Researcher: The target is bacterial 2-dehydropantoate 2-reductase, with this sequence: MKITVLGCGALGQLWLTALCKHGHEVQGWLRVPQPYCSVNLIDEDGSIFNESLTANDPDFLAQSDLLLVTLKAWQVSDAVKALAAQLPPTSPILLLHNGMGTLDELKSIAQPLLMGITTHAARRDGNIIVHVASGVTHIGPAPRTGWRLQLSG

The starting minibinder is: DEDVTGGMRFRYEKKDDFMELEVWELKDGFYLVYRDNDEVVELETDDREEMREFMKAFAERLHERGVKGITLSLN

Backbone model:
């Protein structure tokens, strides 16, 4: 599938790595537009993933099957609205944040909204993201949806 | 399968209830399977928009049932 990952911090790099390893086409989307997203991760098994992925490509966004949002809750509403205008109206948006108010602000977009809870923690070590621990956090139901997400593998 | 480029599973499970969507990208198309306690619905298509509409319908059904959380797995 084609997946745009909004945010290239610790959580974003974890997802970009996992999606790439499982054969998906991916890009990052940074707040300050860049042609590339540097991903540097040490996985739980000690394996190393160091790649320079495509970033901020509007043509890739327009063909994306999924938008994965790894931003902090206070950053989500404006950033998602800007991308939703370019994302196919049928492509789900998956929110991976710990805030609950954001779904109310996004009621008007065409895309299906899903909310998930990451089961993985990540630590940033300069340009290297270390997969430190696994955990499950429950987020209460949103007005439209209340979802949990768990990454396996 | 040697022709699979990527796969993804969306799953809700609580007590005796579940809803699951598998999405598989093949060399020349897509294969989707929806499952719950009562039914199995399959889609094989070469149309990416039809694949996306099926994912949208799954998300809408989760909403209609008041589902509060899902698991995403990579296959």
């Amino acid at each position: 599938m084609k997946i745009t990952v909004l945010g290239c911090g610790a959580l974003g790099q974890l997802w970009l790595t996992a999606l790439c390893k499982h054969g998906h086409e991916v890009q990052g989307w940074l707040r300050v537009p860049q042609p590339y997203c540097s991903v540097n991760l040490i996985d739980e098994d000690g394996s190393i993933f160091n790649e320079s992925l495509t970033a901020n490509d509007p043509d890739f966004l327009a063909q994306s099957d999924l938008l994965l949002v790894t931003l902090k809750a206070w950053q989500v509403s404006d950033a998602v609205k800007a991308l939703a205008a370019q994302l196919p109206p049928t492509s789900p948006i998956l929110l991976l944040h710990n805030g609950m108010g954001t779904l109310d602000e996004l009621k008007s977009i065409a895309q299906p909204l899903l909310m998930g809870i990451t089961t993985h923690a990540a630590r940033r070590d300069g340009n290297i993201i270390v997969h430190v621990a696994s955990g499950v956090t429950h987020i209460g139901p949103a007005p439209r949806t209340g979802w949990r997400l768990q990454l396996s593998g | 399968d040697e022709d699979v480029t990527g796969g993804m599973r969306f799953r809700y499970e609580k007590k005796d209830d579940f809803m699951e969507l598998e999405v598989w990208e093949l060399k020349d198309g897509f294969y989707l399977v929806y499952r719950d306690n009562d039914e199995v619905v399959e889609l094989e298509t070469d149309d990416r928009e039809e694949m996306r509409e099926f994912m949208k319908a799954f998300a809408e059904r989760l909403h209609e049932r008041g589902v509060k959380g899902i698991t995403l797995s990579l296959n």

Modeller: All structures and changes in binding described here are predictions, not measurements.

Researcher: The first design changes the binder's M to V at position 8 and M to N at position 51. What happens?

Modeller: M8, on the first strand, rests against target M1 and L66, and M51, on the helix, against target D65. The design scores far below the start, which remains our template. No reliable pose emerges, though shorter side chains may leave gaps at either site.

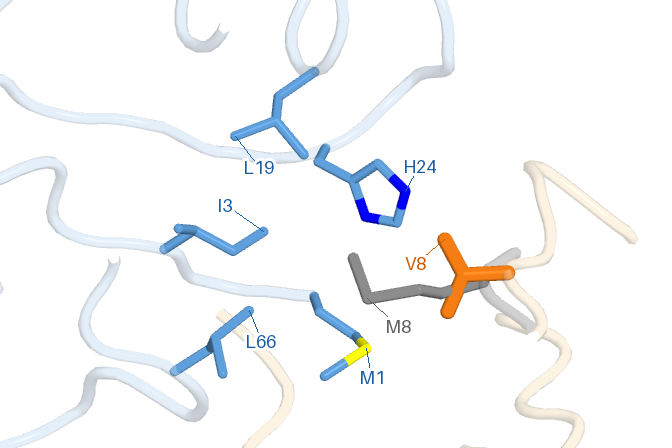
M to V at binder position 8, old side chain gray and new orange, with target residues including M1 and L66 in blue. The close-ups each come from a single predicted structure, whose polar contacts are dashed; the text goes by what most predictions agree on, which may be fewer bonds.

Researcher: What about H to Y at position 63, K to Q at 68 and I to Y at 70?

Modeller: H63, on the helix, has no steady contact. Loop residue K68 touches target P141, and I70, on the fifth strand, meets target L114. The mutations are expected to hurt badly, and the binder's placement becomes uncertain. Tyrosine may be too bulky at 70, but its effect is not isolated.

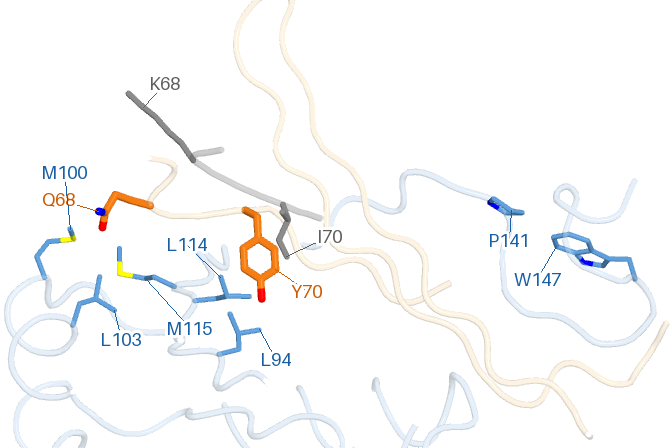
I to Y at position 70 and K to Q at 68, with target L94, L114 and P141.

Researcher: And G to N at position 7 with K to I at 56?

Modeller: G7, on the first strand, hydrogen-bonds through its backbone to target H24, while the helix's K56 lies against target T90 and P112. This pair is predicted to destabilize the complex greatly, leaving no trustworthy pose. Perhaps position 7 lacks room, or branched isoleucine cannot lie where flexible lysine does.

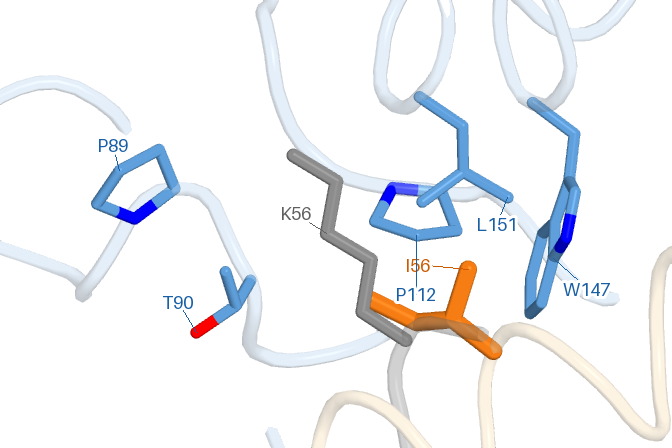
K to I at position 56, with target T90 and P112.

Researcher: How do T to S at position 5 and L to N at 72 fare?

Modeller: T5, on the first strand, only grazes target H22 and G23. L72, on the fifth, sits against target W15. The design scores far below the template, with no dependable pose. A polar amide is plausibly a poor substitute for leucine beside that aromatic ring.

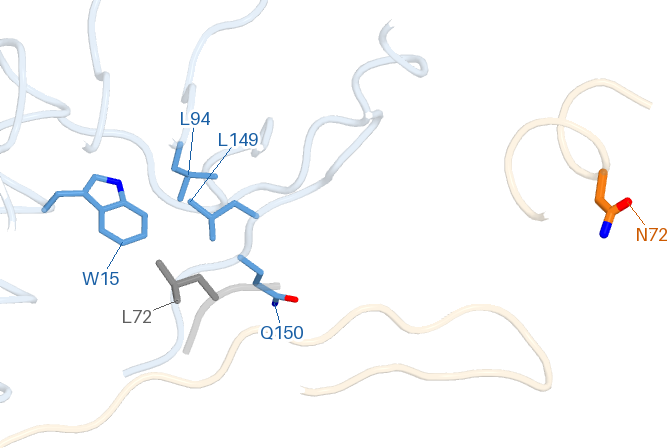
L to N at position 72, with target W15 and L94.

Researcher: What of T to I at position 5, E to D at 25 and K to R at 68?

Modeller: T5 grazes target H22 and G23, and K68 touches target P141. Binder E25, on the second strand, hydrogen-bonds to target M1's backbone but lies near the target's own negatively charged E25. The set is expected to hurt. I5 stays peripheral, D25 keeps the bond and rests on M1, and R68 has no steady partner. That lost contact may outweigh any relief from repulsion.

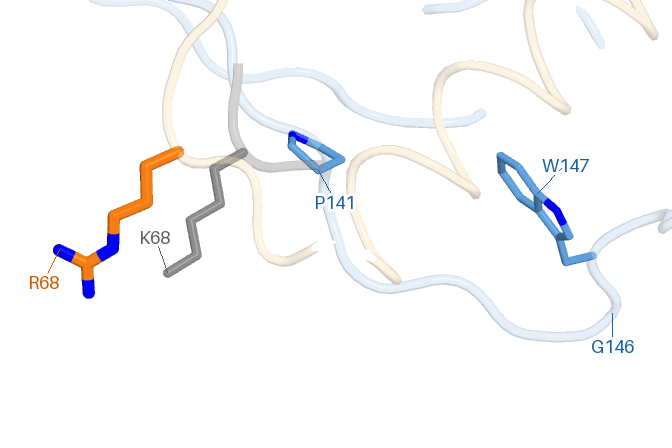
K to R at position 68, with target P141 and W147.

Researcher: Suppose E to D at position 25 comes with M to R at 51 and V to R at 67?

Modeller: Binder E25 bonds to target M1, M51 touches target D65, and loop residue V67 has no steady contact. This scores below the template. In a shifted pose, D25 keeps its bond, R51 forms a salt bridge with D65, and R67 stays free. Binder R48 gains contacts, while M55 loses target D65. The contacts do not clearly explain the decline.

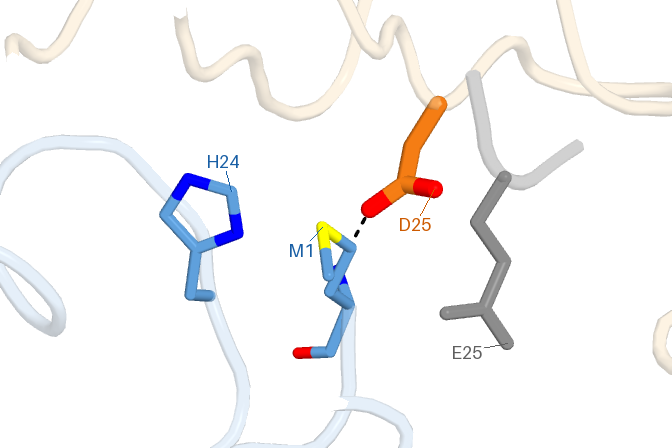
E to D at position 25, with target M1 and H24.

Researcher: What follows from H to R at position 63 and L to H at 72?

Modeller: H63 has no regular partner, and L72 leans on target W15. The mutations are predicted to destabilize the complex severely, and no pose is convincing. This again suggests that 72 tolerates polarity poorly, although neither design changes it alone.

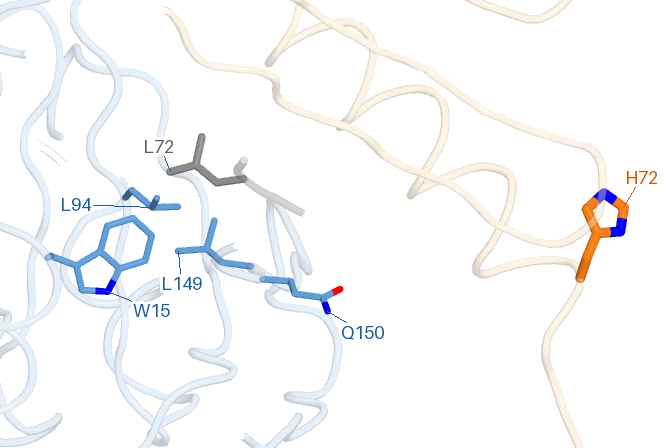
L to H at position 72, with target W15 and L94.

Researcher: And K to Y at position 68 by itself?

Modeller: K68 reaches from its loop to target P141. The design scores above the template and replaces it. The binder shifts, with Y68 lying against target L103 and making a backbone-to-backbone hydrogen bond with target M115. The ring probably suits that hydrophobic surface and helps align the backbones.

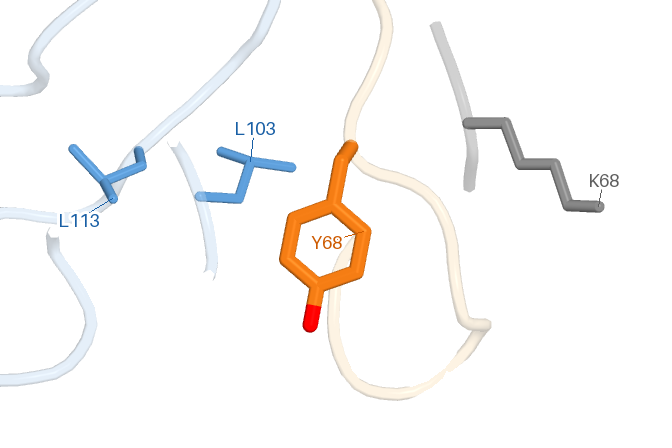
K to Y at position 68, with target L103 and L113.

Researcher: What does R to N at position 52 do?

Modeller: From the helix, R52 forms a salt bridge with target D65, hydrogen-bonds to target Q63's backbone and touches target P88 and T90. The mutation is expected to hurt greatly. N52 only brushes D65 and T90, and binder R48 and E49 lose contacts too, despite gains at L62 and H63. Asparagine likely lacks the reach and charge to sustain this network.

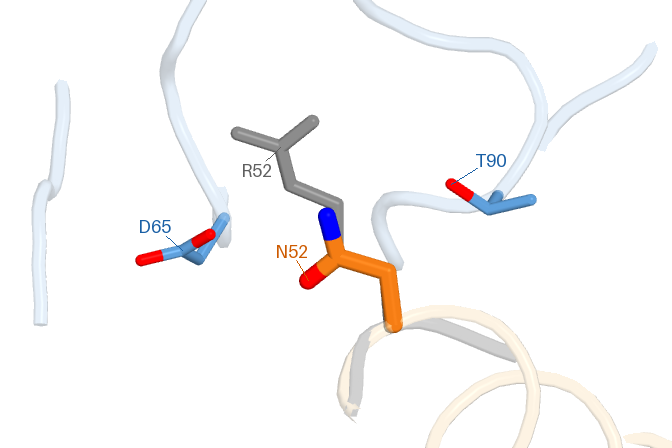
R to N at position 52, with target D65 and T90.

Researcher: How about Y to K at position 68 with N to Q at 75?

Modeller: Y68 engages target L103 and M115, while terminal N75 skims target H22. This scores far below the template. Q75 still skims H22, but the pose moves, K68 only grazes target G140 and P141, and the binder's helix loses contacts with target L113 and L114. Given tyrosine's earlier benefit, its removal is the likely cause.

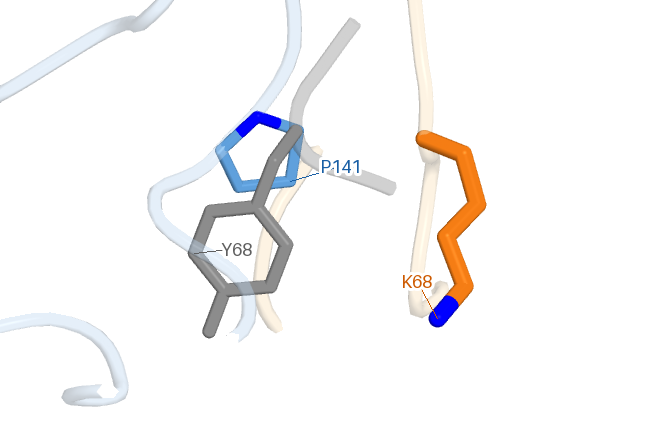
Y to K at position 68, with target P141.

Researcher: Next come R to G at position 52, I to M at 70 and L to M at 72. What is predicted?

Modeller: R52 holds its network around target D65. I70 now touches target L94 and L114 and bonds to target M115's backbone, while L72 meets target W15 and L94. The trio is predicted to destabilize the complex greatly, without a reliable pose. Losing arginine could be enough, so the methionines cannot be judged.

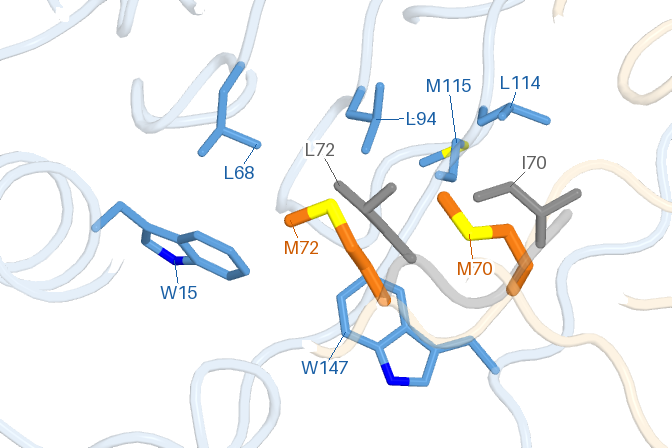
I to M at position 70 and L to M at 72, with target W15, L94 and L114.

Researcher: And G to S at position 6 with A to V at 59?

Modeller: G6, on the first strand, brushes target H22 and H24. A59, on the helix, contacts target P112 and L114. The pair is expected to help, and both enter the template. As the pose adjusts, S6 hydrogen-bonds to target H24 and target M1's backbone, while V59 also reaches target P92. Either added bonding or fuller hydrophobic packing could be responsible.

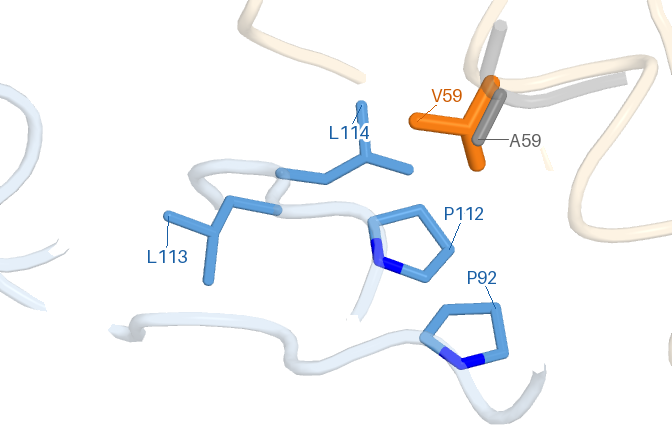
A to V at position 59, with target P92, P112 and L114.

Researcher: What about I to V at position 70, T to E at 71 and L to F at 72?

Modeller: Along the fifth strand, I70 contacts target L94, L114 and M115; T71 meets target R148 and Q150; and L72 engages target W15, L94, L149 and Q150. Scoring above the template, this design takes its place. The binder repositions: V70 keeps L114 and M115, E71 grazes target I117, and F72 nestles against target W15, L66 and L94. The larger ring may fill this hydrophobic patch while valine makes room, but no mutation is isolated.

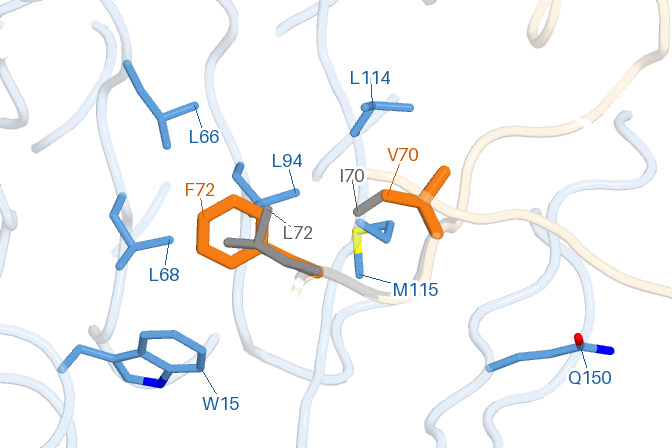
I to V at position 70 and L to F at 72, with target W15, L66, L94 and L114.

Researcher: How do K to E at position 14, G to E at 69 and N to Q at 75 fare?

Modeller: K14, on the first strand, has no steady contact. Loop residues G69 and N75 lightly touch target M115 and H22, respectively. The design scores about level, so the template stays. The pose shifts and E69 meets target M115 and I117, while the other two gain nothing. Extra contact apparently need not bring a net benefit.

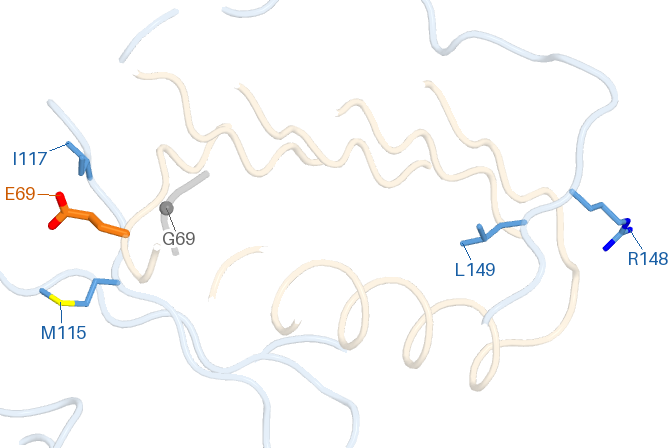
G to E at position 69, with target M115 and I117.

Researcher: And D to R at position 28?

Modeller: D28 sits in a loop without lasting target contact. The mutation is expected neither to help nor to hurt, and is not kept. Although the pose moves, R28 finds no partner, so its charge is probably too distant to matter.

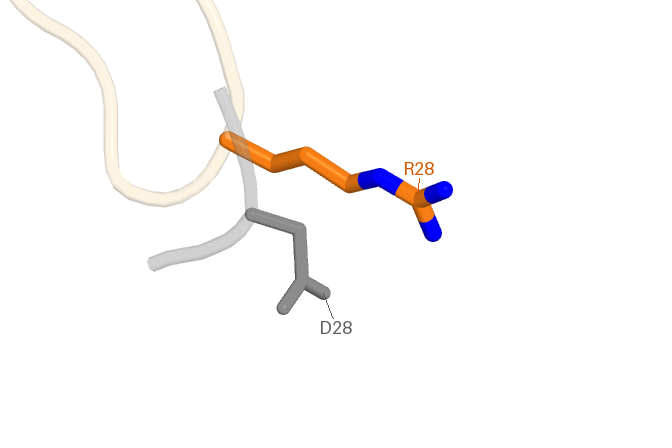
D to R at position 28, with no target residue near enough to draw.

Researcher: What happens with W to Y at position 24 and V to I at 67?

Modeller: Neither W24, on the second strand, nor loop residue V67 consistently touches the target. Predicted stability is essentially unchanged, and the template stands. The pose shifts, but both replacements remain off the interface, which likely explains the result.

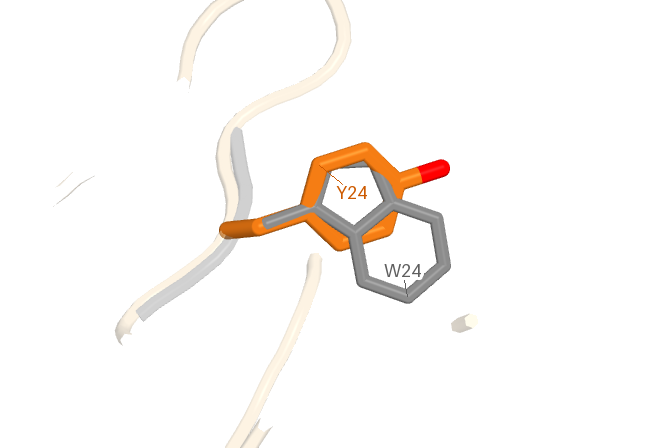
W to Y at position 24, with no target residue close enough to show.

Researcher: Which design is best overall?

Modeller: The one carrying S6, V59, Y68, V70, E71 and F72. It scores far above the start, with a confidently predicted interface: DEDVTSGMRFRYEKKDDFMELEVWELKDGFYLVYRDNDEVVELETDDREEMREFMKAFVERLHERGVYGVEFSLN

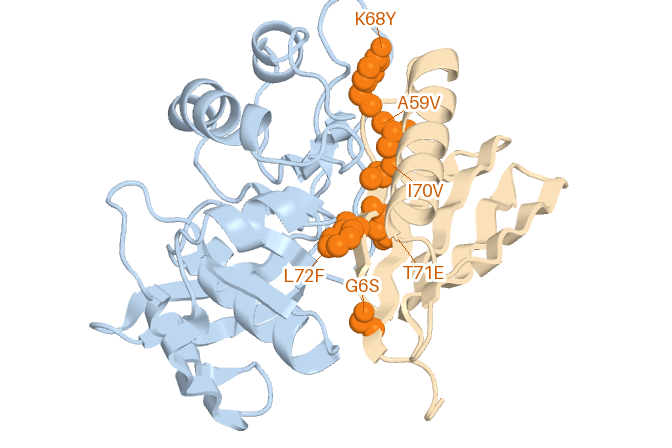
The whole final complex, with the target pale blue, the binder pale orange and side chains that differ from the start as orange spheres.

Researcher: What does this target want from a binder?

Modeller: The predictions favor hydrophobic packing beside a polar anchor. Single mutations give the clearest evidence: long, positive arginine at binder position 52 for target D65 and Q63, and tyrosine at 68 for target L103. Combined mutations support valine at 59 and 70 against target L114, phenylalanine at 72 against target W15, L66 and L94, and serine at 6 near target M1 and H24. Binder G7, M8, M51 and K56 look worth preserving, though they change only in groups.

The predictions disfavor shortening R52 or returning to lysine at 68. Less certainly, they argue against polar side chains at 72 and a bulky ring at 70. Mutations away from the interface, as at 24 and 28, offer little.